# Nanobody design against a Pseudovibrio DUF1330 domain-containing protein

Target sequence: MTQEEENTAVYAIVQLSIHDVDRYFNDYSAHLGSISARHGVERIAVSQHPDVIEGTYQKENTLILKFASRAVFDAWYNDPEYQPYKKIRHSVTDPNASTIVVLPAFQG

Starting nanobody, numbered sequentially: QVQLQESGGGLVQAGGSLRLSCAASGNSRDLYLMGWYRQAPGKEREFVAAISREGNTYYADSVKGRFTISRDNAKNTVYLQMNSLKPEDTAVYYCASAFNLYWGQGTQVTVSS

Here is the predicted structure of the unmutated complex.
Amino acid sequence: MTQEEENTAVYAIVQLSIHDVDRYFNDYSAHLGSISARHGVERIAVSQHPDVIEGTYQKENTLILKFASRAVFDAWYNDPEYQPYKKIRHSVTDPNASTIVVLPAFQG
Amino acid sequence: QVQLQESGGGLVQAGGSLRLSCAASGNSRDLYLMGWYRQAPGKEREFVAAISREGNTYYADSVKGRFTISRDNAKNTVYLQMNSLKPEDTAVYYCASAFNLYWGQGTQVTVSS
């Protein structure tokens, strides 16, 4: 059933190493509530210091975000209103310690 | 939806202290990260402090060491303890949640010299 896969939720696992707190909150975070809400972004799990049980992992801001589909993630990530803020996020986070990866919901 | 109600503002002399409260209700995911912003006349709104449900805090450089943010998760209430107040701290202080989707109506803080 390709339609079920096309409508399958996706999860973004986001890790951010923030190095400029004032700019992150003033210039980025302060402006994103409505953009995220418009796309129905759900925050499934959030931790500023995830507990590392096994292996090597940078203990940095980690979020799991749920999107209704891959198309919805793409619409959010490529939203023209978001692009200037995405640039700000890149400038206030370390690109060598920050990632976004997208997984489809497990179908079982 | 989220409802946010600030209280505790007022007039205080420089060097004094005030404690702001923000009572919140709504979906728990929308209350994970809560914070304070302020806006002085003729200026843009600026970040003051934020606190996560885990208790991790962030502060603007201009208030570090003078302001302390805390929260009581059982009451869904966030506090801002403001010490060593300066006239430049004069502003309307706003509580925000849901990564700044929801905002309170604001409480006035006036610091006289």
């Amino acid at each position: 059933m390709t339609q079920e896969e096309e409508n399958t939720a996706v999860y973004a696992i986001v890790q951010l190493s923030i190095h400029d707190v004032d700019r992150y909150f003033n210039d980025y975070s302060a402006h994103l509530g409505s953009i995220s809400a418009r796309h129905g972004v759900e925050r499934i799990a959030v931790s500023q210091h995830p507990d590392v049980i096994e292996g090597t992992y940078q203990k940095e801001n980690t979020l799991i975000l749920k999107f209704a589909s891959r198309a919805v993630f793409d619409a959010w990530y490529n939203d023209p209103e978001y692009q200037p803020y995405k640039k700000i996020r890149h400038s206030v986070t370390d690109p060598n310690a920050s990632t976004i990866v997208v997984l489809p919901a497990f179908q079982g | 939806q989220v409802q946010l109600q600030e209280s505790g503002g007022g007039l205080v002399q420089a060097g004094g202290s005030l404690r702001l409260s923000c009572a919140a209700s709504g979906n728990s995911r929308d209350l994970y990260l809560m914070g304070w912003y302020r806006q002085a006349p003729g200026k843009e709104r600026e970040f003051v402090a934020a606190i996560s449900r885990e208790g991790n805090t962030y502060y603007a450089d201009s208030v570090k060491g003078r302001f302390t943010i805390s929260r009581d998760n059982a009451k869904n209430t966030v506090y801002l303890q403001m010490n060593s107040l300066k006239p430049e701290d004069t502003a309307v202080y706003y509580c925000a949640s849901a990564f700044n989707l929801y905002w309170g109506q604001g409480t006035q803080v006036t610091v006289s010299s």

All structures and outcomes here come from computation, and no affinity is measured.

## 1. L33I and L101I

Bottom line on L33I with L101I: far poorer predicted binding. In the incumbent (the best design so far), Leu33 grazes target Phe25, and Leu101 rests against the target helix at Gly33 and Ser34, reaching Ala37. Isoleucine branches closer to the backbone and may fit less well, but the mutant cannot be placed reliably.

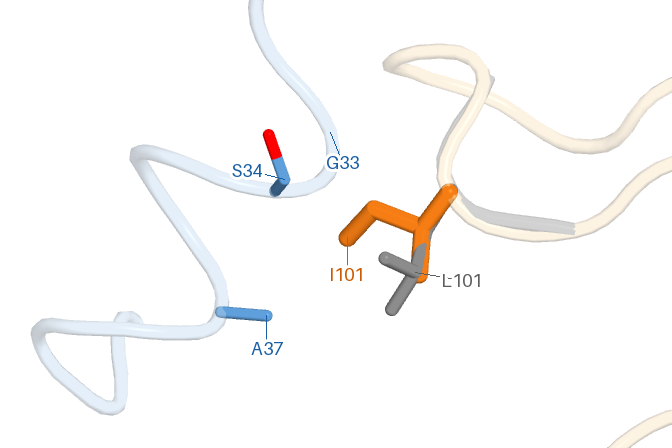
L101I overlaid on the incumbent's pose near target Gly33, Ser34 and Ala37, with the old side chain gray, the new one orange and target residues blue. Here and below, any dashes link polar atoms that lie close in one sampled model; the description keeps to bonds found in a majority of the models.

## 2. F99Q and L101N

F99Q with L101N, compared with the incumbent, is predicted to reduce affinity sharply. Binder Phe99 lies against target Arg43 and bonds backbone to backbone with Gly33. Both hydrophobic CDR3 side chains become polar amides, plausibly weakening the packing, though no dependable pose emerges.

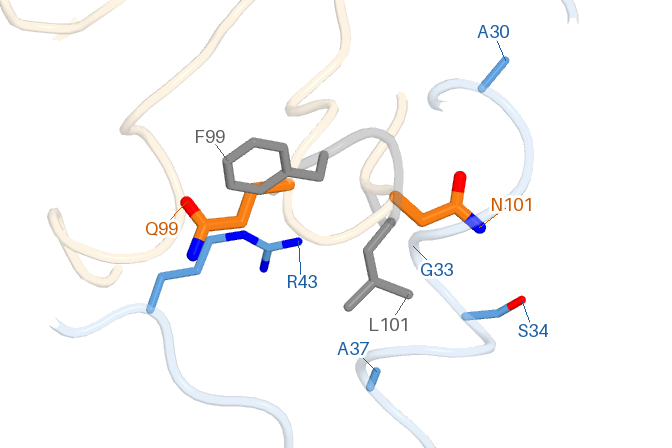
F99Q and L101N overlaid on the incumbent's pose, with target Gly33, Ser34, Ala37 and Arg43.

## 3. N56P and F99D

N56P and F99D in the binder: likely a better binder than the incumbent. Asp99 keeps the backbone bond to target Gly33, touches Leu32 and forms a salt bridge with Arg43. In CDR2, Pro56 gives up asparagine's hydrogen bond to target Gln48 but packs against Gln48 and His49. Charge pairing is a plausible benefit, although either mutation could be responsible. This mutant becomes the incumbent.

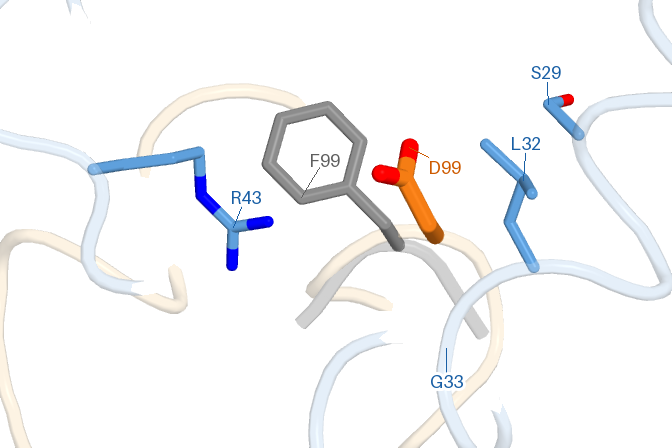
F99D with target Ser29, Leu32, Gly33 and Arg43.

## 4. R29L and N100S

Introduced into the binder, R29L and N100S give a predicted affinity that is roughly conserved. In CDR1, Leu29 settles against target Ile44, which the arginine only brushes. Ser100 still touches target Ala30 but lacks asparagine's hydrogen bond to its backbone. The changes may be minor or may cancel, and the incumbent stays.

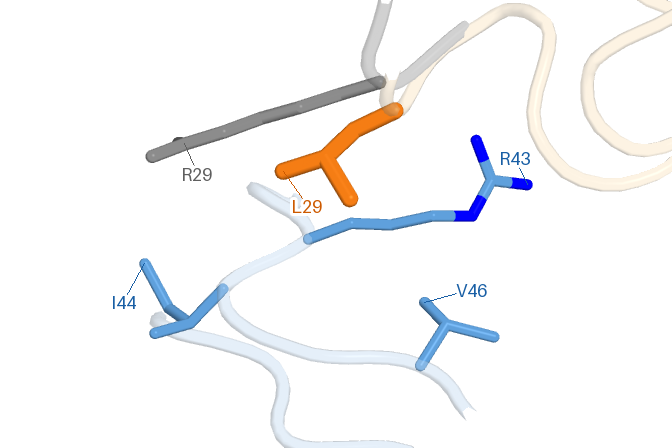
R29L with target Arg43, Ile44 and Val46.

## 5. Y58M and L101T

Here is the call for Y58M with L101T: predicted binding is far down. Binder Tyr58, in CDR2, covers target Val21 and Phe25 and hydrogen-bonds to Gln48 and Asn61, whereas methionine keeps only Phe25. The shorter Thr101 reaches only target Gly33, and framework Tyr37 loses its bond to the target's Phe25 backbone. The interface thins at both sites.

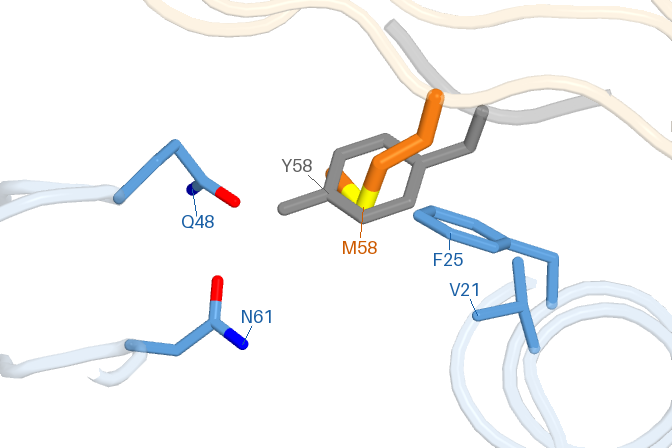
Y58M with target Val21, Phe25, Gln48 and Asn61.

## 6. E54S and L101H

Bottom line on E54S with L101H: much poorer modelled binding. Glu54 in CDR2 hydrogen-bonds to target Ser47 and the Gln48 backbone, which serine hardly reaches. His101 bonds to the backbone of target Gly33 and Ser34 but packs only against Gly33. Its new polar contacts apparently cannot offset the losses.

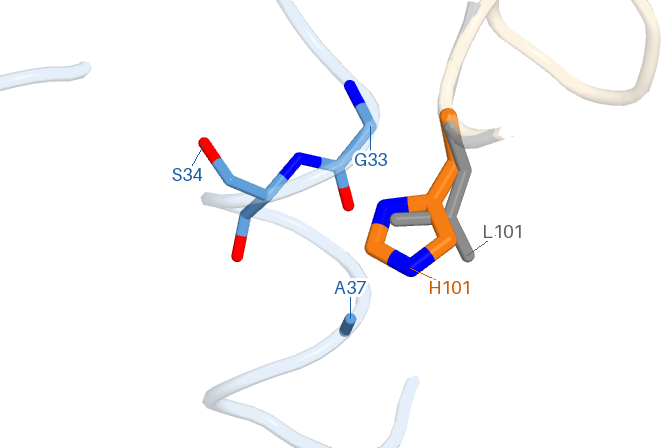
L101H with target Gly33, Ser34 and Ala37.

## 7. S52A and Y58L

S52A with Y58L is predicted to reduce affinity greatly relative to the incumbent. Ser52 in CDR2 only skims target Gln48, while Tyr58 makes broad contact around target Phe25. Losing its ring and hydroxyl is the likelier cause, but the mutant's placement is too uncertain to tell.

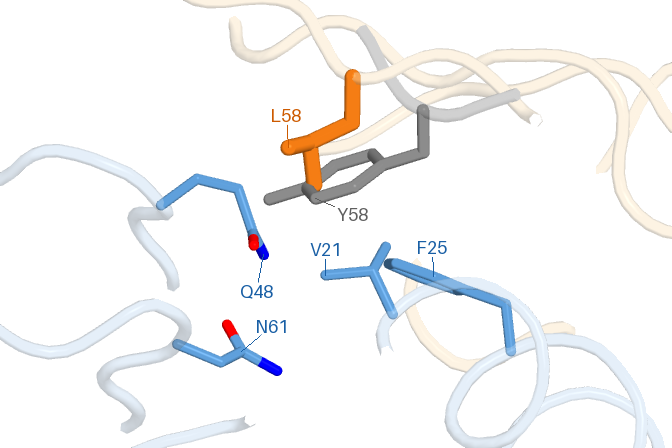
Y58L with target Val21, Phe25, Gln48 and Asn61.

## 8. S52G and A98E

S52G and A98E in the binder: likely a poorer binder than the incumbent. Glu98 in CDR3 forms a salt bridge with target Arg43, which alanine scarcely touches, and Gly52 stays marginal to target Gln48. These contacts do not explain the decline. Glycine may loosen CDR2, or Glu98 may crowd its neighbor Asp99.

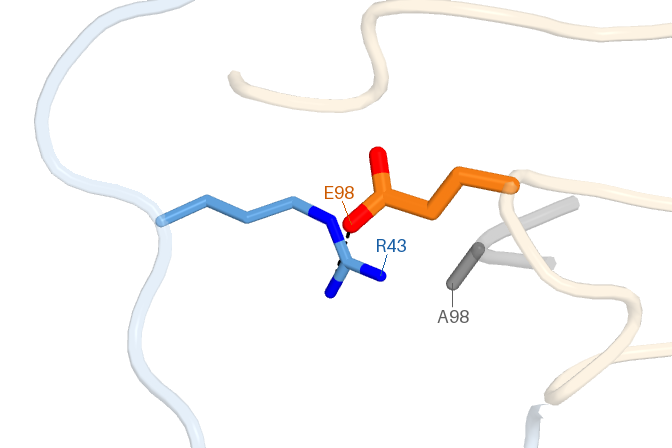
A98E with target Arg43.

## 9. R29S and S52F

Together, R29S and S52F give a predicted affinity that is compromised. Ser29, like the arginine, has little contact with the target. Phe52 adds packing against target Val46 and Gln48, but binder Tyr32 loses Gln48, suggesting that the new ring competes for occupied space.

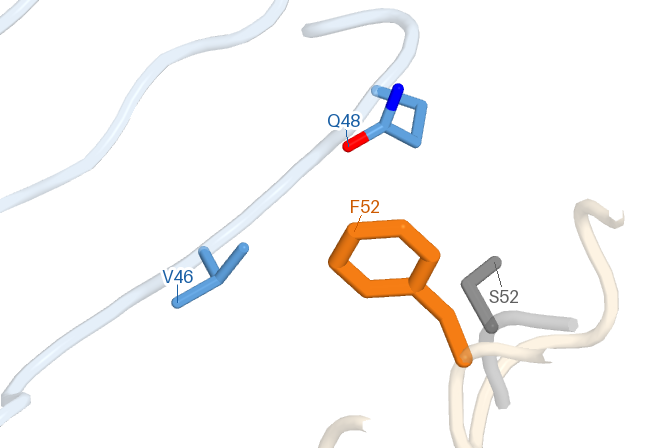
S52F with target Val46 and Gln48.

## 10. D30Y and L33V

The call for D30Y with L33V: computed binding is steeply down. In CDR1, Asp30 sits at the fringe of target Arg43, and tyrosine finds no lasting partner. Leu33 packs against target Phe25 in the incumbent, but the shorter valine loses that contact, a plausible cost.

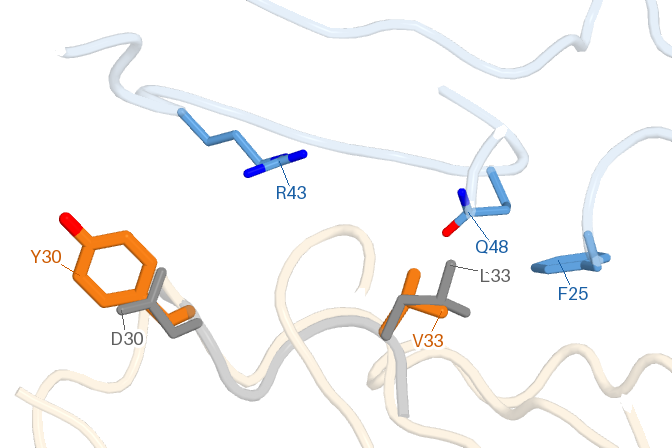
L33V and D30Y with target Phe25, Arg43 and Gln48.

## 11. Y58F and D99A

Bottom line on Y58F with D99A: far weaker predicted binding. Phe58 lacks the hydroxyl for bonding to target Gln48 and Asn61, and Ala99 has no charge to pair with target Arg43. No trustworthy pose results, and the two losses cannot be weighed separately.

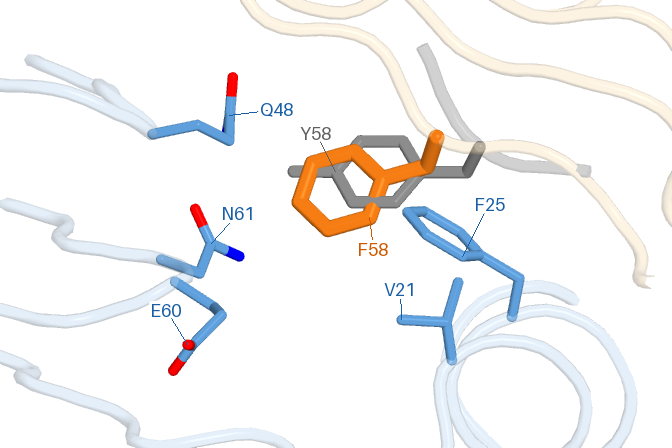
Y58F with target Val21, Phe25, Gln48, Glu60 and Asn61.

## 12. S52V and D99E

S52V with D99E, compared with the incumbent, is predicted to reduce affinity substantially. Glu99 retains the salt bridge to target Arg43 and the backbone bond to Gly33. Val52 packs against target Val46 and Gln48, while binder Tyr32 loses Gln48 and binder Glu54 loses Ser47. The added bulk may disturb its neighbors, though the longer acid could also contribute.

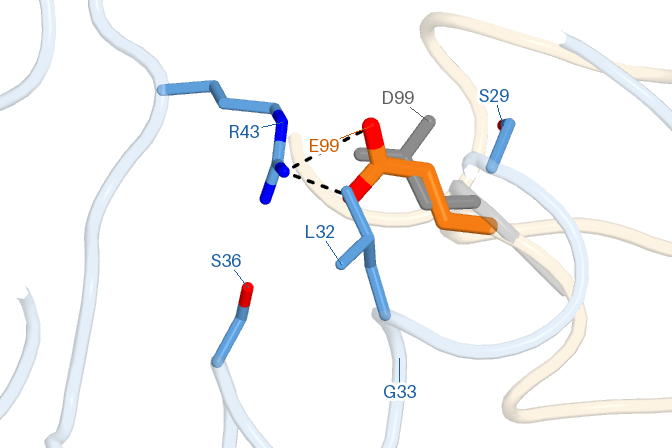
D99E with target Ser29, Leu32, Gly33, Ser36 and Arg43.

## 13. P56N and A98W

P56N and A98W in the binder: likely weaker than the incumbent. The restored Asn56 hydrogen-bonds to target Gln48 and His49, and Trp98 spreads across target Arg43, Val46 and Leu63. The richer contacts leave the result unexplained, although proline's rigidity or a small residue at 98 may matter.

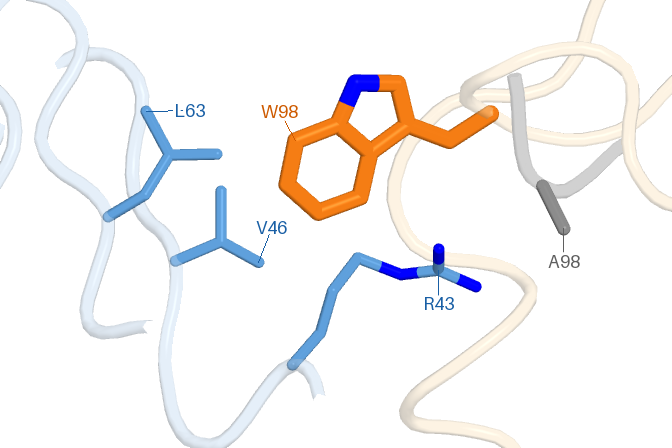
A98W with target Arg43, Val46 and Leu63.

## 14. R29Q and N100F

Introduced into the binder, R29Q and N100F give a predicted affinity that is severely compromised. Gln29 remains peripheral to target Arg43. Phe100 trades asparagine's hydrogen bond to the target's Ala30 backbone for packing against Phe25, Ser29 and Ala30. A large ring may keep CDR3 from seating well on this helix.

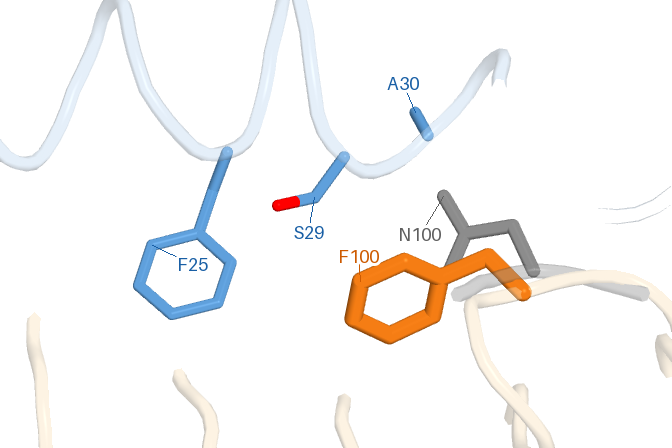
N100F with target Phe25, Ser29 and Ala30.

## 15. Y32F and S52N

Here is the call for Y32F with S52N: predicted binding is far down. Without the hydroxyl, Phe32 in CDR1 keeps target Val46 but loses Gln48. Asn52 gains no firm contact, and binder Glu54 loses its bond to the target's Gln48 backbone, suggesting a poorer fit around this target loop.

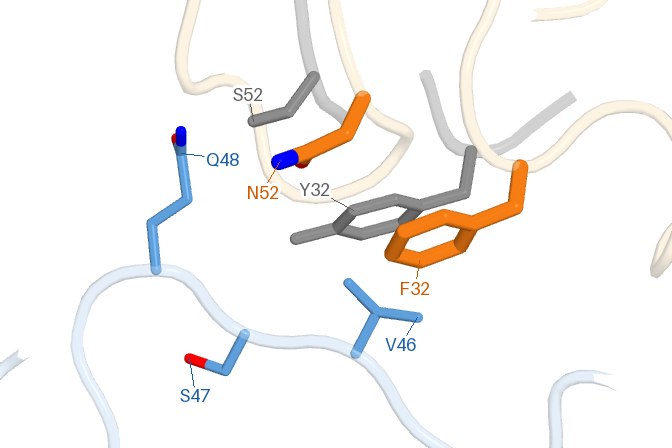
Y32F and S52N with target Val46, Ser47 and Gln48.

## 16. E54D and N100G

Bottom line on E54D with N100G: improved predicted binding. Asp54 keeps the hydrogen bonds to target Ser47 and the Gln48 backbone with a shorter side chain. Gly100 gives up the bond to target Ala30 and only grazes the helix. Binder Phe47, Ser52 and Ala98 gain packing against target Val21, Gln48 and Phe25, respectively, while binder Tyr58 loses target Asn61 and binder Leu101 loses Ala37. The smaller residues may allow closer seating, and both are carried forward.

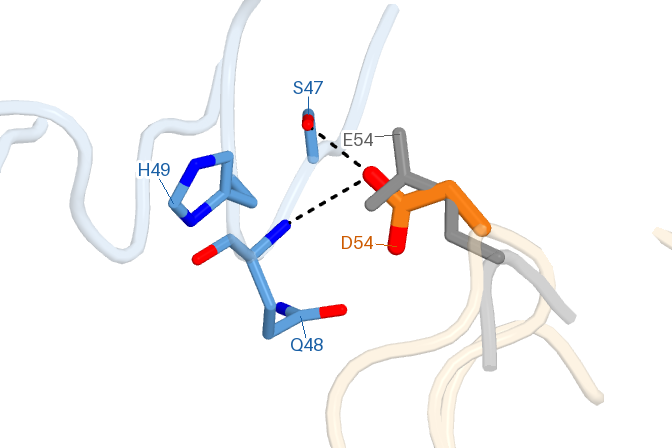
E54D with target Ser47, Gln48 and His49.

## What the predictions favor

The best design overall carries E54D, N56P, F99D and N100G. It is predicted to bind far better than the start, with a confidently modelled interface.

Final sequence: QVQLQESGGGLVQAGGSLRLSCAASGNSRDLYLMGWYRQAPGKEREFVAAISRDGPTYYADSVKGRFTISRDNAKNTVYLQMNSLKPEDTAVYYCASADGLYWGQGTQVTVSS

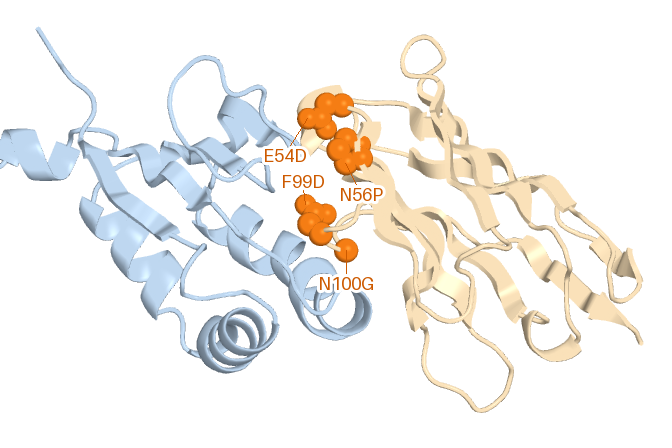
The final complex, with the target pale blue, the binder pale orange and side chains that differ from the start as orange spheres.

Mutations come in pairs, so preferences at single positions are inferences. The predictions favor aromatic and hydrophobic cover around target Val21 and Phe25, supplied by binder Leu33, Phe47, Ala50 and Tyr58, with binder Tyr37 bonding to the Phe25 backbone. Along the target's Ser47–Gln48 stretch, they favor binder Tyr32, a small polar Ser52, an acid at 54 and proline at 56. In CDR3, they favor a compact Ala98, Asp99 paired with target Arg43, a small residue at 100 and Leu101 against target Gly33.

Avoid replacing binder Leu33, Ser52, Tyr58 or Leu101, since every mutant that does so has poorer predicted binding. Larger side chains at binder positions 52, 98 and 100 are also disfavored, even when they add contacts.